Scientist: How does a small helical binder cover a site where greasy side chains lie among both acids and bases? That is the problem posed by this DUF2141 domain-containing protein from Aureimonas.

The target sequence is: MRLILASLLGTLGWAGAATAADLALTIAGARSTDGVVSICLWSDGQNFPDCGKSKTAERRTVAASALGKPIVFSGLKPGTFAISALHDENDNGKLDTNLIGIPKEGIAVSNDAMPKFSAPRFAETAFALTGDADQRITLVYR

The starting minibinder is: QSRKEIIEELLIDLVYARFYFNMKRPSPKQAAGLSKAAAAALEELYERVDRIFDEMREILMKELAQ

Here is the predicted structure of the unmutated complex.
């Protein structure tokens, strides 16, 4: 009689484990295969879009030549996420700079929610991850 | 090129420059090997640059509204 109750309690012990989800990211619109793409996966809006200030964002760097394959973030807890990315080309840096001398690089954010005259906002870039999912973001160059 | 177009181009350039700067900022993990003095100086540098970006945007937005 005592063994049956122990078995039922054992099965309830794992009920607190979160189901993990994988996110497959496709980055489109690269104008070249030069350099790298720096990616920030945000799990909250604190300091968005400043990846260097984030204590929780996951950073990934991939070669721009490798964008033909999806970039996979494994074992994520379901929740609200955002993505920001920078294509750092580094090939012709002395020719293609903005008016303040910074290289004109490609930028992408989730939901393609890059404003014209302001920084992107977390609320507009955010998406829900409830299970394994695909996301596509598109690089825009200036 | 009109005055409005020049101001809008500067605003767009400012947005992209700030995004680039913020993506290249070292994370706390990347900065962990620095001395206390170097880490404090680096944090102050990035705070000053953020203030400059805010001020430049404010000026350009006021010019655009005129």
């Amino acid at each position: 009689m005592r063994l049956i109750l122990a078995s039922l309690l054992g099965t309830l012990g794992w009920a607190g484990a979160a189901t993990a989800a994988d996110l497959a990211l496709t980055i489109a619109g690269a104008r070249s295969t030069d350099g790298v793409v720096s990616i920030c996966l945000w799990s909250d809006g604190q300091n968005f879009p400043d990846c260097g200030k984030s204590k929780t964002a996951e950073r990934r760097t991939v070669a721009a030549s490798a964008l033909g394959k999806p970039i996979v973030f494994s074992g994520l807890k379901p929740g609200t996420f955002a993505i920001s990315a920078l294509h750092d080309e580094n090939d012709n840096g002395k020719l293609d700079t903005n008016l303040i001398g910074i290289p004109k690089e490609g930028i992408a954010v989730s939901n393609d929610a890059m404003p014209k005259f302001s920084a992107p906002r977390f609320a507009e870039t955010a998406f829900a991850l409830t299970g394994d999912a695909d996301q596509r973001i598109t690089l825009v160059y200036r | 090129q009109s005055r409005k177009e020049i101001i809008e181009e500067l605003l767009i350039d400012l947005v992209y420059a700030r995004f680039y700067f913020n993506m290249k900022r070292p994370s706390p993990k990347q900065a962990a090997g620095l001395s206390k003095a170097a880490a404090a100086a680096l944090e102050e540098l990035y705070e000053r640059v953020d203030r400059i970006f805010d001020e430049m945007r404010e000026i350009l937005m006021k010019e655009l509204a005129q």

Colleague: Structures and outcomes alike are computed: a prediction, not an assay, decides each verdict. Every round makes replacements in the best binder so far, the incumbent, and is judged against it.

Scientist: True or false: L45->K strengthens binding.

Colleague: True, predicted binding improves, and K45 is kept. Neither residue at this helix 2 position steadily touches the target. Elsewhere, binder K24 gains a salt bridge to target D91 and binder M23 reaches target A85, while some contacts with target N98 and L99 disappear. No direct contact explains the gain.

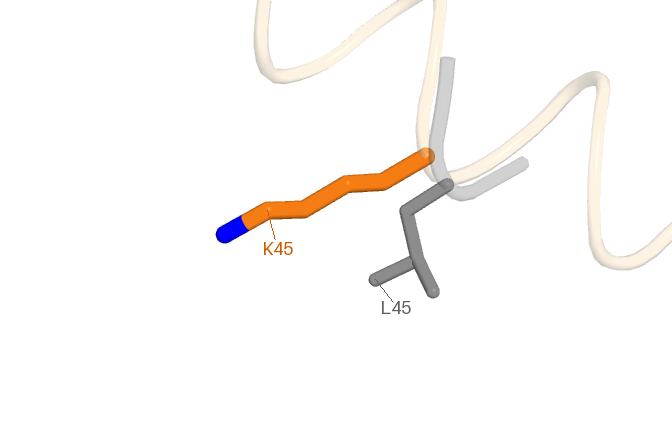
L45->K, with the old side chain gray and the new orange; target residues, blue in close-ups, are too distant to appear here. The close-ups each come from a single predicted structure, whose polar contacts are dashed; the text counts only contacts that most of the models share.

Scientist: Does F19->Y with K29->D raise, lower or preserve binding?

Colleague: It lowers predicted binding. Binder F19 rests against target S84, A85, L86, I107 and P120, while loop residue K29 has no lasting partner. The variant cannot be placed reliably on the target. A hydroxyl may suit that mostly nonpolar patch poorly, but either replacement could be responsible.

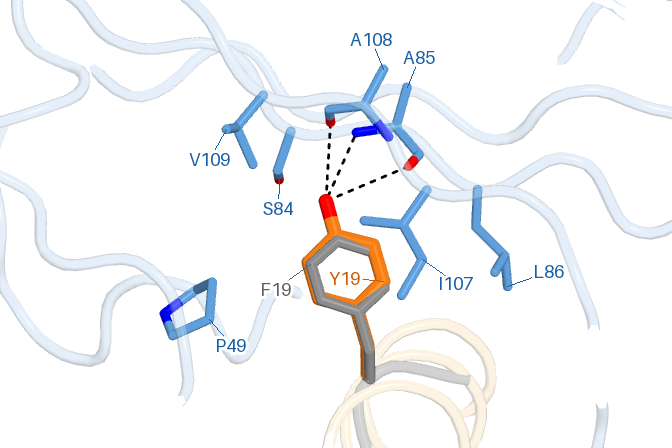
F19->Y near target S84, A85, L86 and I107.

Scientist: Is N22->Q an upgrade over the incumbent?

Colleague: Yes, a large predicted upgrade, and it carries forward. This helix 1 residue still lies against target D50 and adds a backbone-to-backbone hydrogen bond with target G52. The extra methylene may let the neutral amide fit more comfortably.

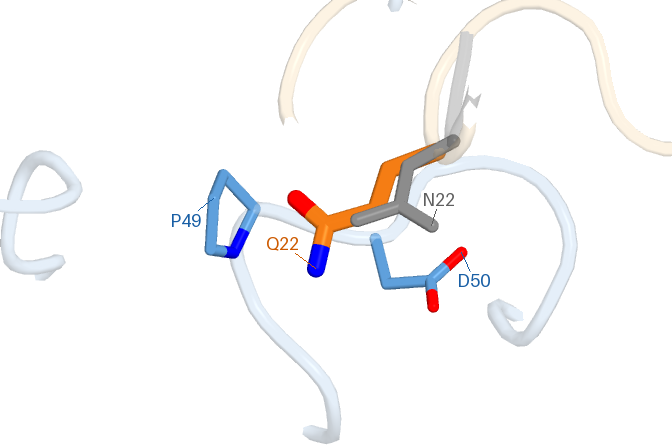
N22->Q beside target P49 and D50.

Scientist: True or false: M23->Q strengthens binding.

Colleague: False; modelled binding weakens. At the end of helix 1, methionine nestles among target S38, C40, C51, S84, A85 and L86. Glutamine hydrogen-bonds to the S38 backbone but packs against only S38 and L86. In this incumbent, the new bond apparently fails to repay the lost packing.

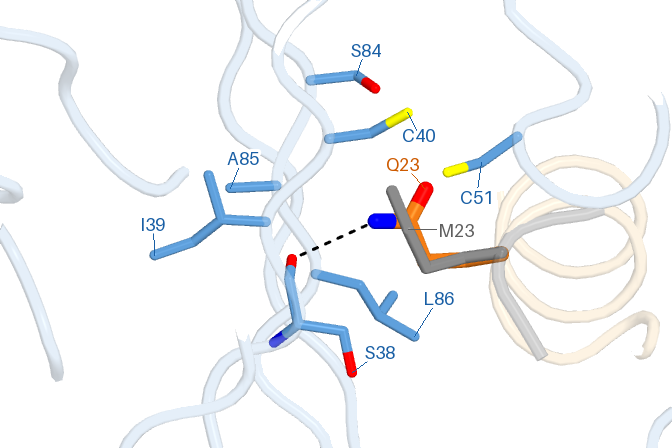
M23->Q among target S38, C40, S84 and L86.

Scientist: What does K24->L do to binding?

Colleague: It lowers it sharply in the prediction. The lysine lies against target L86 and forms salt bridges with target D88 and D91. With leucine, no dependable bound arrangement emerges, plausibly because nothing answers those acids.

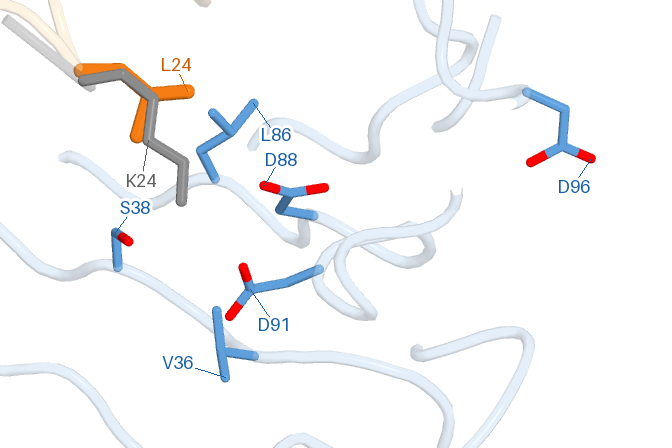
K24->L near target L86, D88 and D91.

Scientist: Is E47->Q an upgrade?

Colleague: No, it is a predicted sideways move, so E47 stays. Neither the acid nor the amide at this helix 2 position holds a contact with the target.

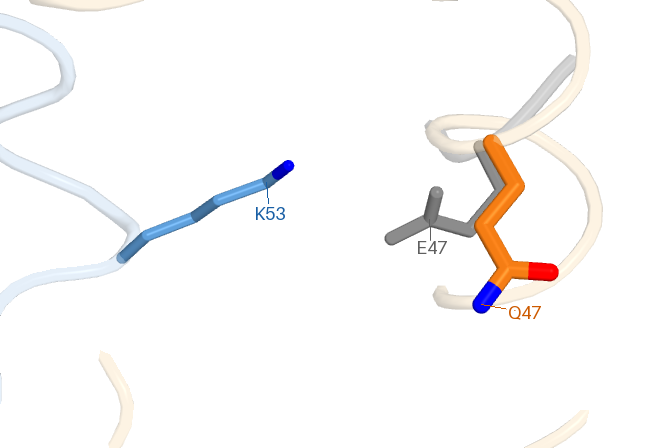
E47->Q with target K53.

Scientist: True or false: L42->F tightens binding.

Colleague: False; computed binding is essentially unchanged, and L42 remains. Neither side chain engages the target steadily from helix 2, although contacts shift a little around binder Q22 and M23.

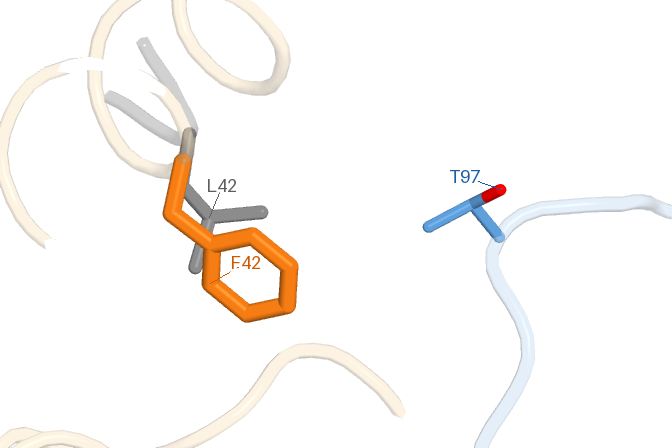
L42->F with target T97.

Scientist: Does Y16->E raise, lower or preserve binding?

Colleague: It lowers expected binding. From helix 1, tyrosine covers target E105, I107, Y141 and R142 and hydrogen-bonds to the target's V140 backbone. Glutamate gains a salt bridge with R142 but otherwise touches only I107. A charge pair seems a poor substitute for the broad ring.

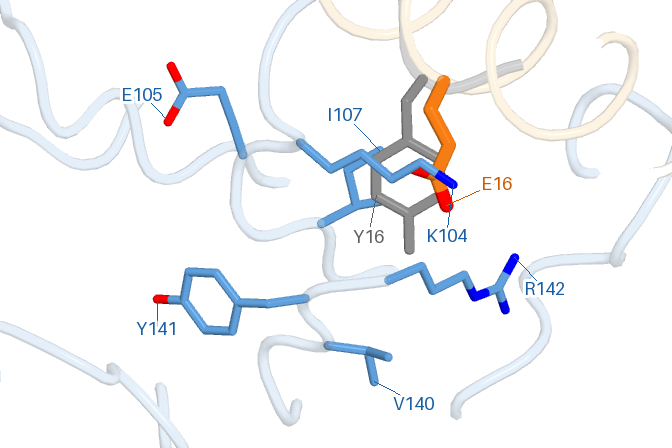
Y16->E near target I107, Y141 and R142.

Scientist: Is Y16->F an upgrade?

Colleague: No, the prediction is a sideways move, and Y16 stays. Phenylalanine loses the hydrogen bond but keeps the same packing partners and also leans on target V140. Together with the glutamate result, this suggests that the ring matters more than its hydroxyl.

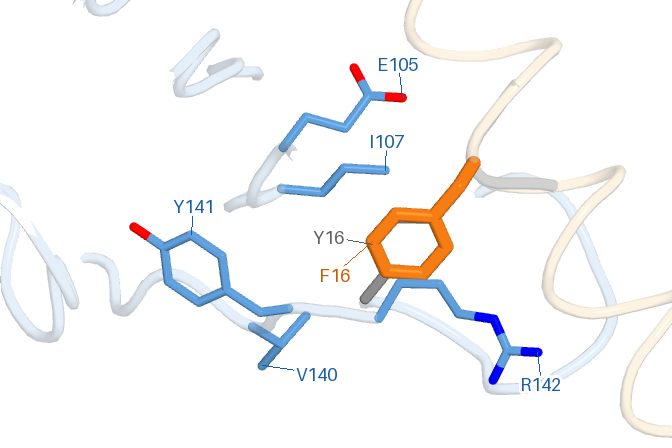
Y16->F near target I107, V140, Y141 and R142.

Scientist: True or false: F19->L with Q22->D strengthens binding.

Colleague: False; predicted binding gets much weaker. Leucine keeps target I107 and P120 but trades the S84 to L86 strand for P49 and M114. Aspartate loses the backbone bond to target G52 and puts a negative charge beside target D50. Poorer filling and repulsion are both plausible, and this round cannot separate them.

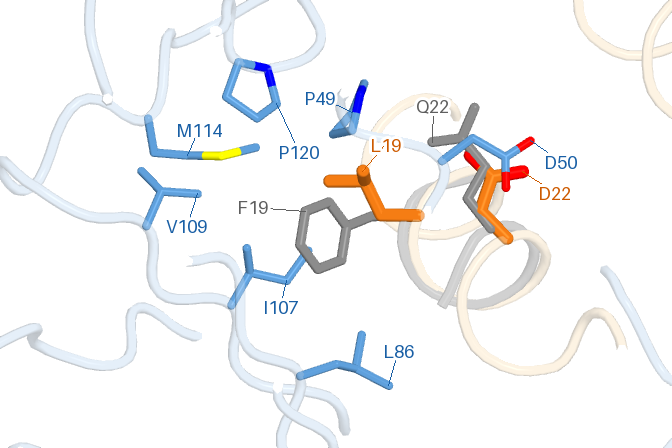
F19->L and Q22->D with target P49, D50, I107 and M114.

Scientist: Which way, if either, does V15->D move binding?

Colleague: Far downward, as modelled. On helix 1, valine sits against target F117 and S118. Aspartate hydrogen-bonds to the S118 backbone but gives up F117, and neighbouring binder Y16 loses some packing. That aromatic loop probably favors a nonpolar partner over a charge that is costly to strip of water.

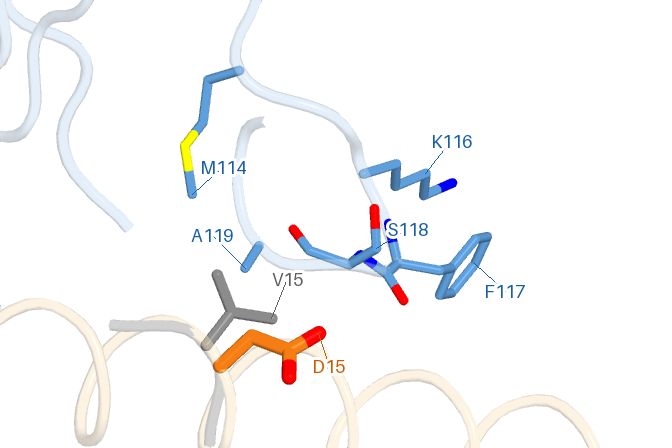
V15->D beside target F117 and S118.

Scientist: Is L42->M an upgrade over the incumbent?

Colleague: No, it computes as a sideways move and is not kept. Like leucine and phenylalanine here, methionine finds no regular partner on the target.

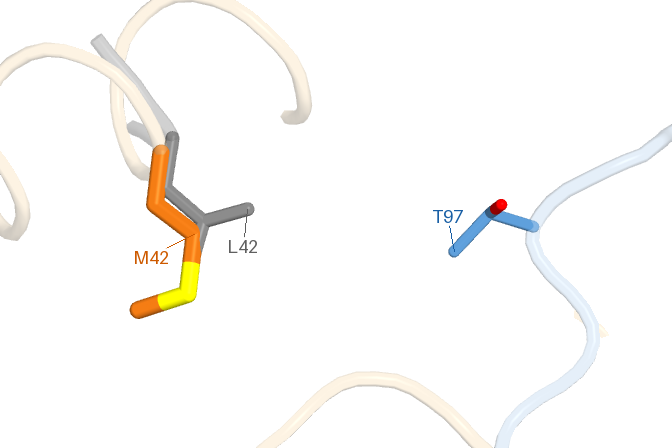
L42->M with target T97.

Scientist: True or false: K24->R improves binding.

Colleague: False; binding is predicted to weaken. Arginine keeps the salt bridge to target D88 but loses the one to D91, along with the packing on L86. Binder Q22 also loses its bond to target G52. Positive charge alone seems insufficient, and lysine's slimmer tip may fit better.

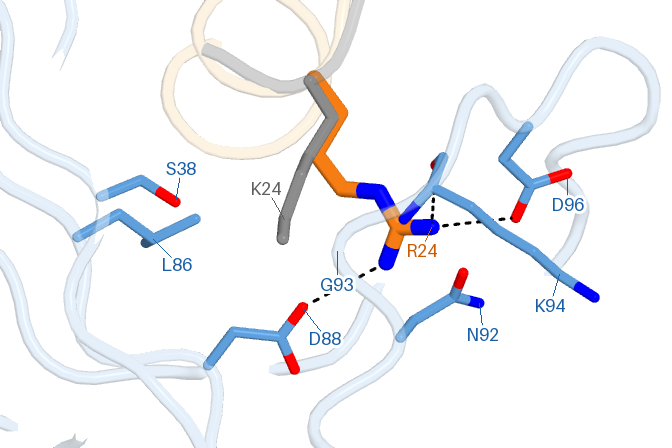
K24->R near target L86 and D88.

Scientist: Does S27->E with K45->I raise, lower or preserve binding?

Colleague: It lowers computed binding. Binder loop position 27 touches target R59 before and after, with no salt bridge forming, and position 45 still lacks a stable contact. These contacts don't explain the drop, and neither replacement can be singled out.

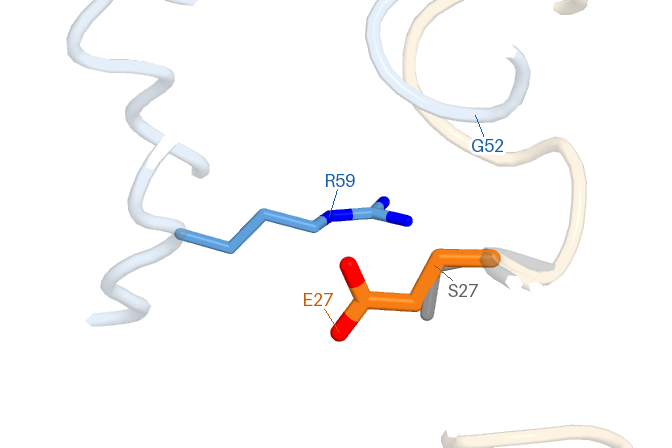
S27->E near target G52 and R59.

Scientist: Is Y20->A with Q30->E an upgrade?

Colleague: Yes, it is a predicted upgrade, and both join the incumbent. On helix 1, tyrosine touches target L86, D88, P103 and E105, whereas alanine keeps only L86. In the binder's loop, Q30 only grazes target R59, while E30 forms a salt bridge with it. Binder F19 also reaches target V109 and M114. The charge pair, the reduced bulk or both may help.

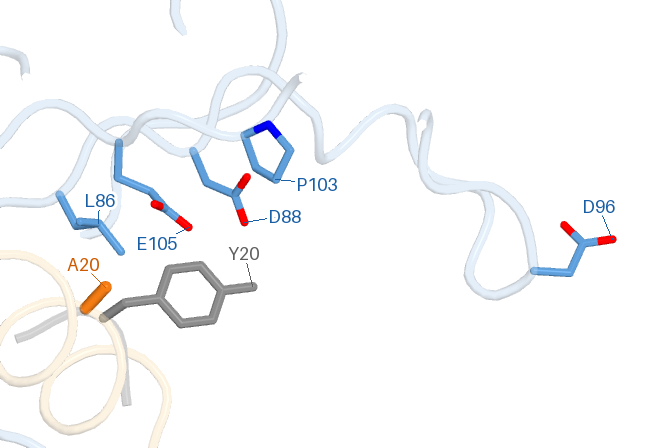
Y20->A near target L86, D88, P103 and E105.

Scientist: True or false: M23->Q strengthens binding in this new incumbent.

Colleague: False; expected binding is essentially unchanged, and M23 stays. Glutamine gives up packing on target I39 and C40, but now hydrogen-bonds to both S38 and S84 while keeping A85 and L86. Better satisfied polar groups may be why a replacement that hurts in the earlier incumbent is tolerated here.

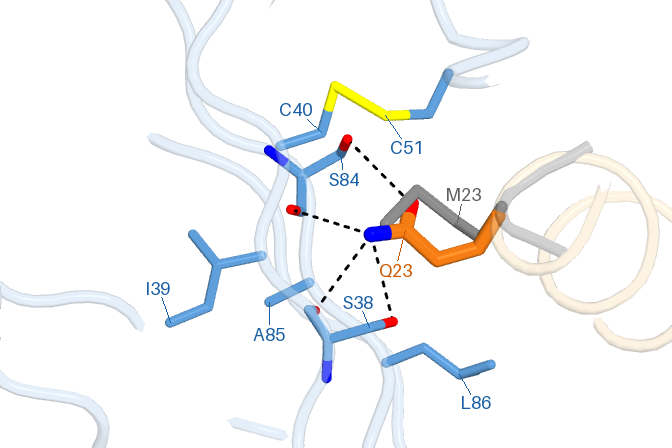
M23->Q among target S38, S84, A85 and L86.

Scientist: Does Q22->N raise, lower or preserve binding?

Colleague: It greatly lowers predicted binding. Asparagine hydrogen-bonds to target D50 and makes a backbone bond with target G52 in place of C51, so the G52 bond alone cannot explain glutamine's earlier advantage. Meanwhile, binder R25 loses its salt bridge and packing with target D50, and binder F19 loses target M114. The shorter amide may make its bonds at its neighbours' expense.

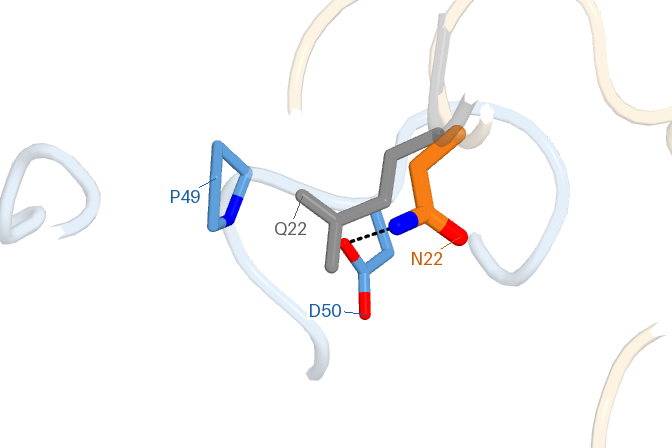
Q22->N beside target P49 and D50.

Scientist: Is E63->A an upgrade?

Colleague: No, it is modelled as a sideways move, and E63 stays. Near the end of helix 2, neither residue has a persistent contact with the target.

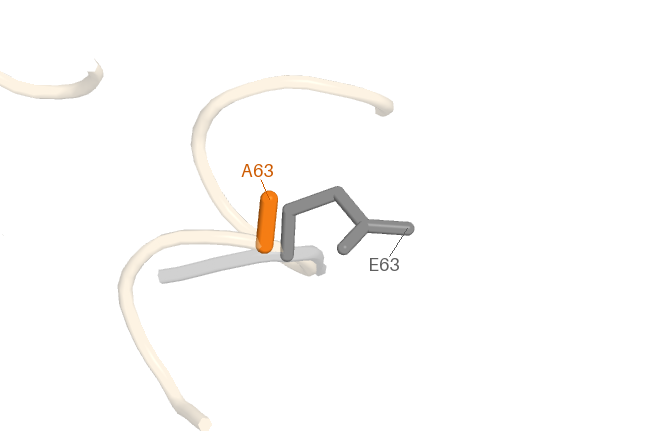
E63->A, with no target residue near enough to draw.

Scientist: Which design comes out best overall?

Colleague: The one carrying L45->K, N22->Q, Y20->A and Q30->E. It is predicted to bind far better than the start, with a confidently modelled interface.

Its sequence is: QSRKEIIEELLIDLVYARFAFQMKRPSPKEAAGLSKAAAAALEEKYERVDRIFDEMREILMKELAQ

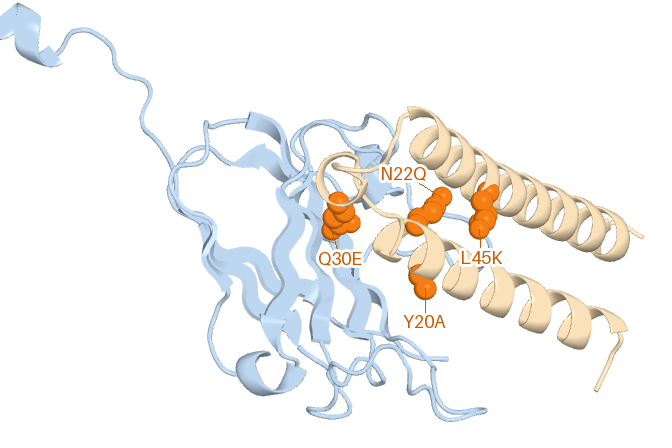
The final complex, with the target pale blue, the binder pale orange and side chains that differ from the start as orange spheres.

Scientist: So what does this target want from a binder?

Colleague: The predictions favor a helix with a largely nonpolar face. Binder L11, I12 and V15 meet target F117, and an aromatic ring at binder position 16 covers target I107, Y141 and R142. Binder F19 and M23 sit against the target's strands, although F19 is only changed in pairs and glutamine can match M23 in one setting.

Around that face, they favor glutamine at binder position 22 beside target D50, and lysine at 24 facing target D88. Binder R25 pairs with target D50, and alanine at 20 is favored together with glutamate at 30, which faces target R59. Binder positions 42, 47 and 63 tolerate the replacements tried, while lysine at 45 helps for no evident reason.

They disfavor acids at binder positions 15 and 16, asparagine and possibly aspartate at 22, and leucine or arginine at 24. Above all, they caution against giving up broad packing for an isolated hydrogen bond or salt bridge at the same position.